# Shaping a minibinder against an SKP1-like protein

The target is an SKP1-like protein from the flowering plant group Pentapetalae. Its site is a largely hydrophobic surface formed by several helices, bordered by an acidic loop and helix.

Target sequence: MIVLRSSDGETFEVDEAVALESPTIKHMIEDDCTDTSISLPNVTSKILVKVIEYCKRHVEVPKAEDKTAEVDLKTFDAEFVKVDQSTLYDLMLAANYLNIKSLLDLTCQTVADMIKGKTPEEISKTFDIKDDLTPEEEEEFRRENAWAFE

Starting binder, 63 residues: KRYRRLIREALKLSKKDGSEETREQVREIKKEANELAKEDDKYSKLAFMIIMAFAFLFKKRNQ

Backbone model:
């Protein structure tokens, strides 16, 4: 059992196998051979719960097994990212911090799907980004990216 | 202001071919995005997310 401590002070007990889905956590365990609490200062309890759920599900799936397990995992992943943008950002940041490649790829693919084929203006509206580009900067940007919109 | 520049650069790079020079520039933009993510404000967080998605698209297109 490994104890993980979120940024807001909550603790979560997880199987070592689940914790080792994160190379970052693995290195922390290797540096401290005493059974210690692993503090994750950049991951809130809200997000850590979800990361643990993801890792638990992915560690349970047999590597070399049937198509039914593969389909169930894809279904889980698809539902896992049906979250608001703030949560999606926090999941991506956590996956990046913890070096959980599959979760990082999943969140990146989700955001990429949201921005694919959109103009910079549409992206800004989707994410509520304040845009103070000058008219000249906007025209240059459109010209440089015209091939992407044709 | 820094995040807007990074987003524009990431978009430009996501559409270039997979030359070694372009791959290095994508690595540099990702490094800057990681530093931006250390800031605790809404726009830095969103910029990180968007930049990482553009880098991901570049990698998929050029693998």
């Amino acid at each position: 059992m490994i104890v993980l401590r979120s940024s807001d002070g909550e603790t979560f007990e997880v199987d070592e196998a689940v914790a080792l889905e994160s190379p970052t956590i693995k290195h922390m365990i290797e540096d401290d051979c005493t059974d210690t609490s692993i503090s994750l200062p950049n991951v809130t309890s809200k997000i850590l719960v979800k990361v643990i759920e993801y890792c638990k599900r992915h560690v349970e799936v047999p590597k070399a097994e049937d198509k039914t397990a593969e389909v169930d995992l894809k279904t889980f992943d698809a539902e896992f990212v049906k979250v608001d943008q703030s949560t999606l950002y926090d999941l991506m940041l956590a996956a990046n911090y913890l070096n959980i490649k599959s979760l990082l790829d999943l969140t990146c693919q989700t955001v990429a799907d949201m921005i694919k084929g959109k103009t910079p203006e549409e992206i800004s509206k989707t994410f509520d980004i304040k845009d103070d580009l000058t008219p000249e900067e906007e025209e240059e940007f459109r010209r440089e990216n015209a091939w992407a919109f044709e | 202001k820094r995040y807007r520049r990074l987003i524009r650069e990431a978009l430009k790079l996501s559409k270039k071919d997979g030359s070694e020079e372009t791959r290095e520039q994508v690595r540099e933009i990702k490094k800057e995005a990681n530093e931006l993510a250390k800031e605790d404000d809404k726009y830095s967080k969103l910029a990180f997310m968007i930049i990482m998605a553009f880098a991901f698209l570049f990698k998929k297109r050029n693998q």

The binder's third helix lies along target residues including Tyr89, Met92, Val111 and Phe127. Each step mutates the parent, meaning the best design so far. Nothing is measured in a lab: structures and outcomes alike are computed predictions.

## Step 1

Binder Asn34 hydrogen-bonds to target Asn96, while binder Met49 rests against target Tyr89, Met92, Val111 and Phe127. What follows from changing asparagine 34 to leucine and methionine 49 to leucine?

Result: Predicted binding is far weaker, and the parent stays. No reliable bound arrangement emerges. Leucine cannot make asparagine's side-chain hydrogen bond and branches where methionine is flexible, so either mutation could be responsible.

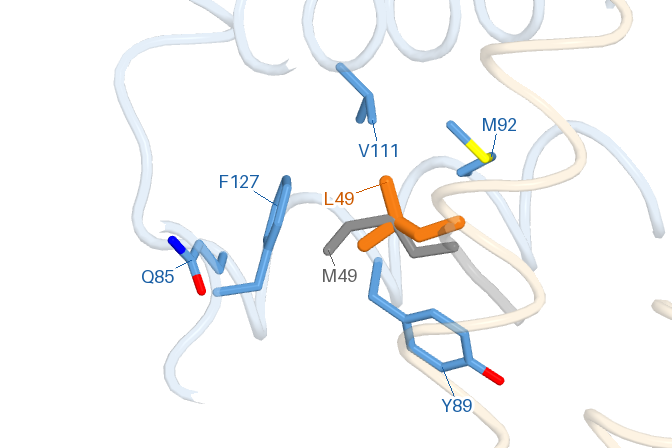
Methionine 49 to leucine, old side chain gray and new orange, with target Tyr89, Met92, Val111 and Phe127 in blue. Each close-up shows one of several predicted models, with close polar atoms joined by dashes; a bond that most other predictions lack is treated as absent in the text.

## Step 2

On the third helix, Lys42 forms a salt bridge with target Asp128, and Ala53 sits against target Val111 and Ala112. What if we mutate lysine 42 to tyrosine and alanine 53 to methionine?

Result: The modelled interaction gets much weaker, and both mutations are dropped. The binder cannot be placed with confidence. Lost charge pairing or crowding at position 53 could explain this.

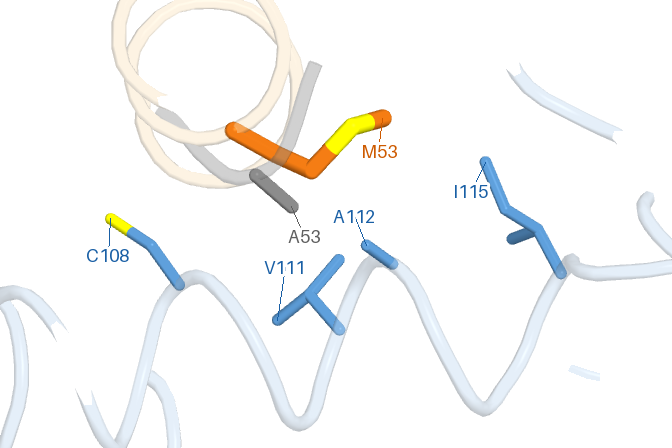
Alanine 53 to methionine, with target Cys108, Val111, Ala112 and Ile115.

## Step 3

Leu11, on the binder's first helix, has no consistent target contact. What does leucine 11 to tyrosine do?

Result: This design is predicted to bind better and becomes the parent. Tyr11 meets target Pro120. Binder Arg8 also touches that proline and forms a salt bridge with target Glu121, while binder Arg4 reaches target Asp131. Aromatic rings stack well against proline, which probably helps anchor the first helix.

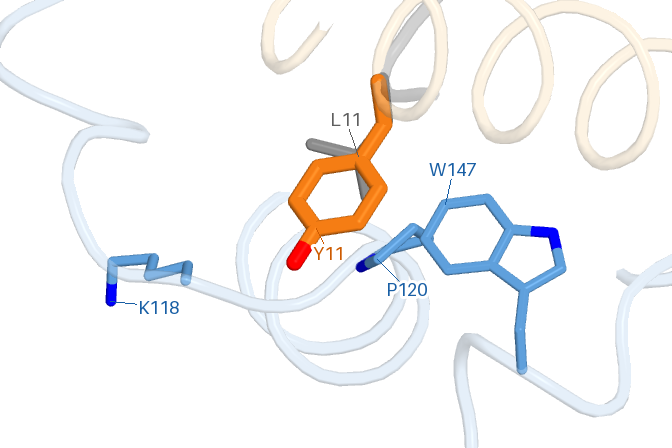
Leucine 11 to tyrosine, old binder overlaid on the new pose, with target Lys118, Pro120 and Trp147.

## Step 4

Lys45, on the third helix, leans against target Tyr89. How does lysine 45 to leucine fare?

Result: Predicted binding is about the same, so lysine stays. Leucine also touches Tyr89, suggesting that this contact needs hydrocarbon more than charge. Binder Lys12 loses its hydrogen bond to target Asn145.

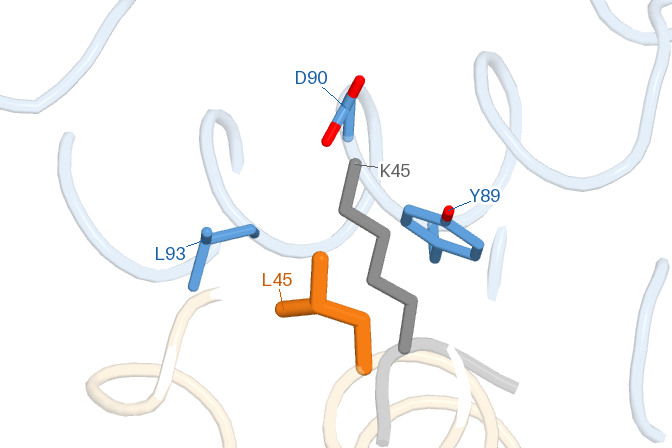
Lysine 45 to leucine, with target Tyr89, Asp90 and Leu93.

## Step 5

At the binder's tip, Lys1 only grazes target Asp132. Does lysine 1 to arginine matter?

Result: The modelled interaction is essentially unchanged, and the parent stands. Arginine finds no lasting partner, so neither side chain seems to contribute much.

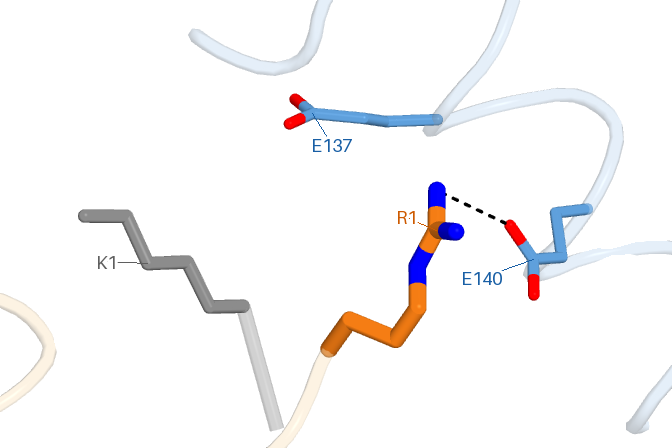
Lysine 1 to arginine, old binder overlaid on the new pose, with target Glu137 and Glu140.

## Step 6

Binder Ala53 faces target Val111 and Ala112. What happens with alanine 53 to glutamine alone?

Result: The design is predicted to bind far worse and is set aside. No dependable complex is found. The likely reason is that a snug, nonpolar spot suited to a methyl group cannot hold a longer, polar side chain.

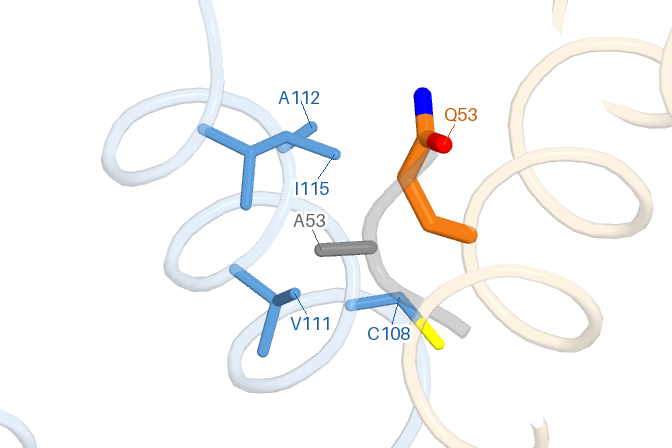
Alanine 53 to glutamine, with target Cys108, Val111, Ala112 and Ile115.

## Step 7

Binder Met49 now contacts target Leu88, Tyr89, Met92 and Val111. What should we expect from methionine 49 to glutamine?

Result: Predicted binding holds level, and methionine is kept. Glutamine loses Leu88 but retains the other contacts and hydrogen-bonds to target Gln85. Its similar length and a polar partner may offset the lost hydrophobicity.

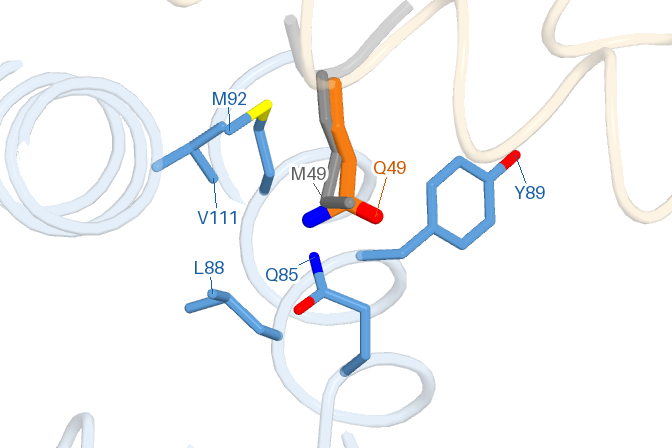
Methionine 49 to glutamine, with target Gln85, Leu88, Tyr89, Met92 and Val111.

## Step 8

Binder Lys1 brushes target Asp132, and binder Ala53 nestles against target Val111 and Ala112. What comes of lysine 1 to tyrosine with alanine 53 to methionine?

Result: The modelled interaction gets far weaker, leaving the parent in place. There is no trustworthy pose to inspect. All three designs that enlarge Ala53 fare this way, which points to crowding, although methionine is not tested alone.

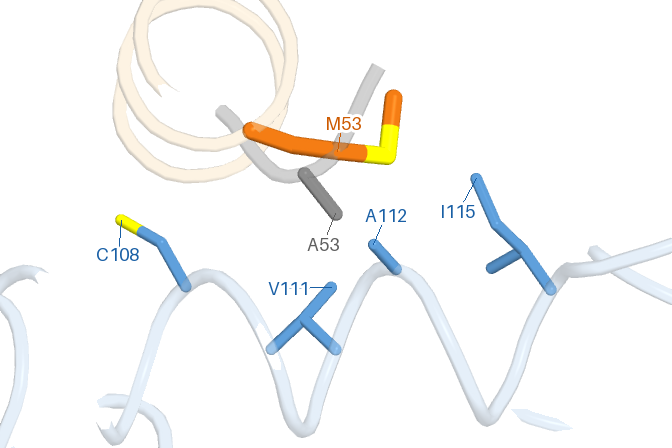
Alanine 53 to methionine, beside target Cys108, Val111, Ala112 and Ile115.

## Step 9

Midway along the third helix, Phe48 covers target Tyr89, Met92 and Leu93, and binder Met52 touches target Met92. How about phenylalanine 48 to valine with methionine 52 to leucine?

Result: Predicted binding is weaker, so neither is adopted. Leu52 keeps the Met92 contact, but Val48 only skims Leu93. Losing the broad ring is the likelier cause, though the mutations are not separated.

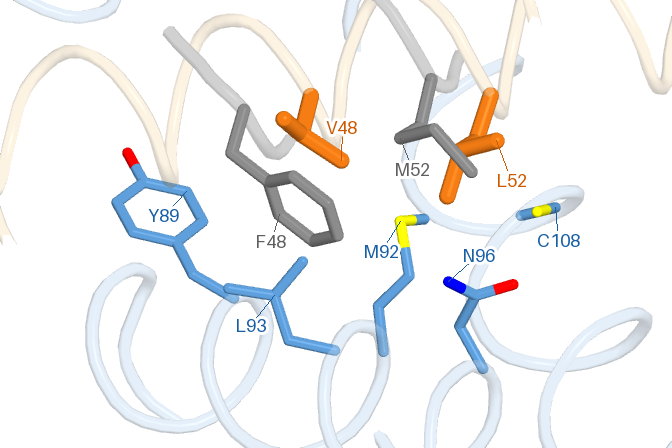
Phenylalanine 48 to valine and methionine 52 to leucine, with target Tyr89, Met92 and Leu93.

## Step 10

Asn34, on the second helix, hydrogen-bonds to target Asn96; Phe56, on the third, lies over target Asp105, Cys108 and Gln109. What do asparagine 34 to aspartate and phenylalanine 56 to valine do?

Result: The design is predicted to bind about as well, and the parent remains. Aspartate preserves the hydrogen bond, while valine trades Asp105 for target Ala112. Binder Lys12 and Lys60 lose hydrogen bonds, but new contacts from binder Arg4 and Arg8 to the target's acidic loop may compensate.

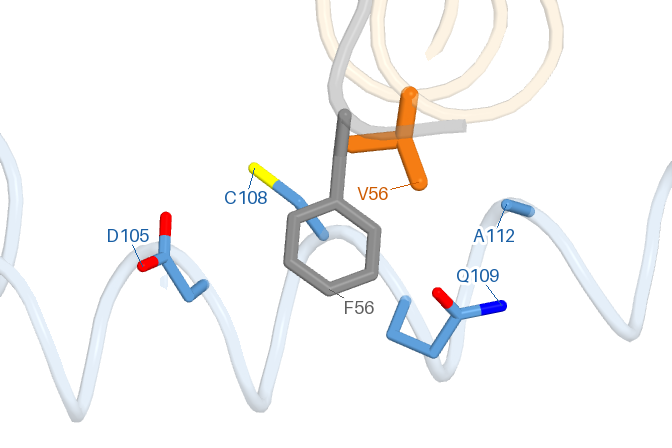
Phenylalanine 56 to valine, with target Asp105, Cys108, Gln109 and Ala112.

## Step 11

Lys12, on the first helix, hydrogen-bonds to target Asn145 and touches target Trp147. What is the effect of lysine 12 to arginine?

Result: Little changes in predicted binding, so lysine stays. Arginine touches Asn145 without the hydrogen bond and leaves Trp147, suggesting that neither interaction is essential.

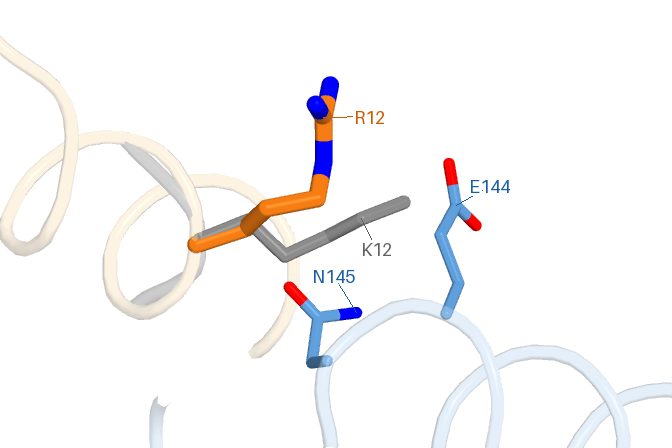
Lysine 12 to arginine, old binder overlaid on the new pose, with target Glu144 and Asn145.

## Step 12

Binder Lys1 scarcely reaches target Asp132, while Ile50, on the third helix, fits against target Ile123 and Phe127. Where do lysine 1 to histidine and isoleucine 50 to phenylalanine lead?

Result: The modelled interaction gets weaker, and both are discarded. His1 has no stable contact, and Phe50 meets target Val111 and Phe127. The binder shifts, gaining some contacts but losing those from its Arg4 and Arg8 to target Asp131, Pro120 and Glu121. The bulkier ring may be displacing it.

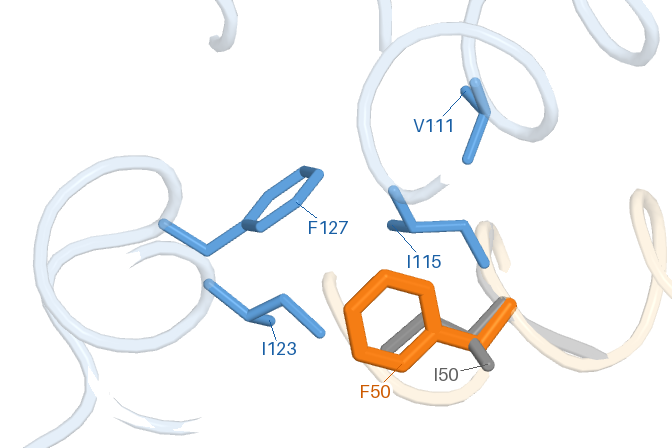
Isoleucine 50 to phenylalanine, old binder overlaid on the new pose, with target Val111, Ile115, Ile123 and Phe127.

## Step 13

Binder Phe56 rests on target Asp105, Cys108 and Gln109. How does phenylalanine 56 to histidine compare?

Result: Predicted binding is much the same, and the parent is retained. Histidine keeps these contacts and hydrogen-bonds to Gln109. This partly polar patch apparently accepts either ring.

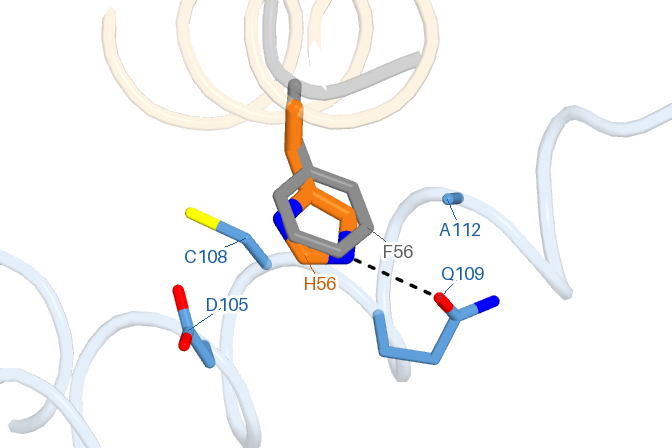
Phenylalanine 56 to histidine, with target Asp105, Cys108, Gln109 and Ala112.

## Step 14

Binder Lys45 touches target Tyr89, and binder Phe56 spans target Asp105, Cys108 and Gln109. What about lysine 45 to tyrosine with phenylalanine 56 to glutamine?

Result: This design is predicted to bind much worse and is not kept. Tyr45 adds target Leu93; Gln56 loses Asp105 but hydrogen-bonds to Gln109; binder Lys59 gains a salt bridge with Asp105. These contacts do not explain so large a drop, and neither mutation can be singled out.

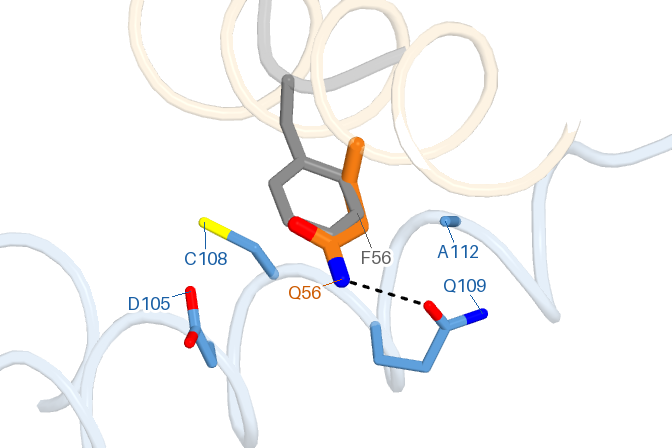
Phenylalanine 56 to glutamine, with target Asp105, Cys108, Gln109 and Ala112.

## Step 15

Binder Tyr11 lies against target Pro120, and Tyr43, early in the third helix, against target Ile129 and Lys130. What follows from tyrosine 11 to tryptophan and tyrosine 43 to serine?

Result: The modelled interaction gets stronger, and both mutations enter the parent. Trp11 keeps Pro120, and Ser43 hydrogen-bonds to the Lys130 backbone. Binder Tyr3, Arg4 and Ile7 gain contacts with target Asp131, Ser124 and Pro120 respectively, though binder Lys12 lets go of target Asn145 and Trp147. The larger ring, the smaller residue beside the loop, or both may seat the first helix better.

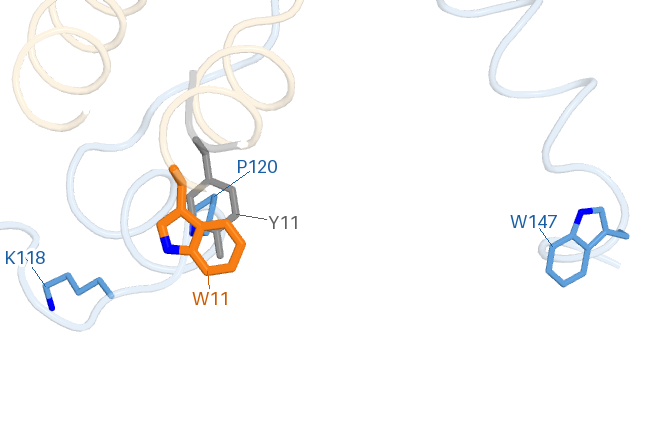
Tyrosine 11 to tryptophan, with target Lys118, Pro120 and Trp147.

## Step 16

Binder Lys1 now shares a backbone hydrogen bond with target Asp132, and Leu46, on the third helix, contacts target Phe127 and Ile129. What do lysine 1 to glycine and leucine 46 to valine bring?

Result: Predicted binding is stronger, and both are carried forward. Gly1 keeps the backbone bond and adds one to target Glu137; Val46 keeps its partners and adds target Tyr89. Binder Arg2, Arg4 and Arg8 gain contacts with target Asp131, Leu133 and Phe141 respectively, although Arg4 loses a salt bridge with Asp131. Smaller side chains may allow a closer fit, but neither mutation is isolated.

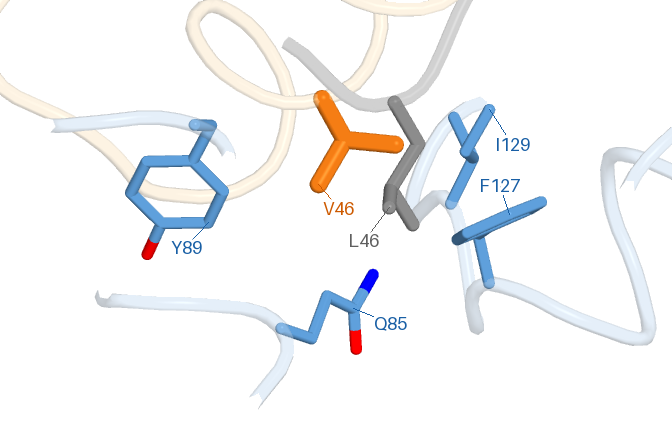
Leucine 46 to valine, with target Gln85, Tyr89, Phe127 and Ile129.

## What this target wants

The best design carries Gly1, Trp11, Ser43 and Val46, and is predicted to bind far better than the start.

Final sequence: GRYRRLIREAWKLSKKDGSEETREQVREIKKEANELAKEDDKSSKVAFMIIMAFAFLFKKRNQ

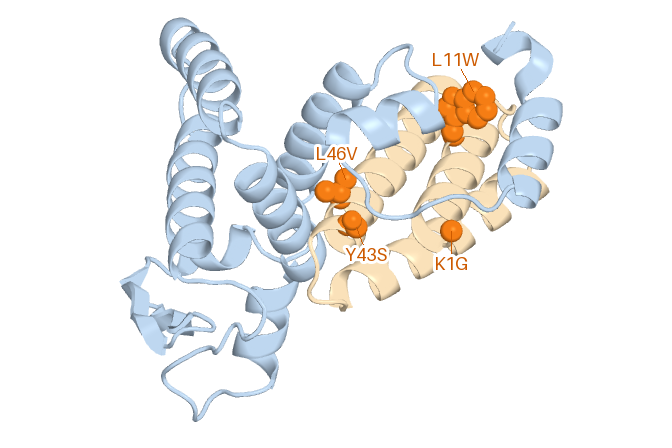
The final complex, target pale blue and binder pale orange, with side chains that differ from the start as orange spheres.

The predictions favor a hydrophobic face on the binder's third helix: Val46, Phe48, Met49, Ile50, Met52, Ala53, Phe54 and Leu57. Size appears decisive, with a tiny residue preferred at 53 and, less certainly, a broad ring at 48 and a moderate aliphatic chain at 50. There is some latitude: leucine is tolerated at 45, glutamine at 49, and histidine or valine at 56.

They also favor engaging the binder's first helix, with an aromatic residue at 11 against target Pro120, backbone hydrogen bonds to target Asp131 and Asp132, and basic residues at 5 and 12 facing target glutamates. Small hydrogen-bonding side chains suit binder positions 34 and 43.

Above all, the predictions argue against enlarging Ala53. Paired mutations also caution against shrinking Phe48, enlarging Ile50, combining leucines at 34 and 49, or combining Tyr45 with Gln56.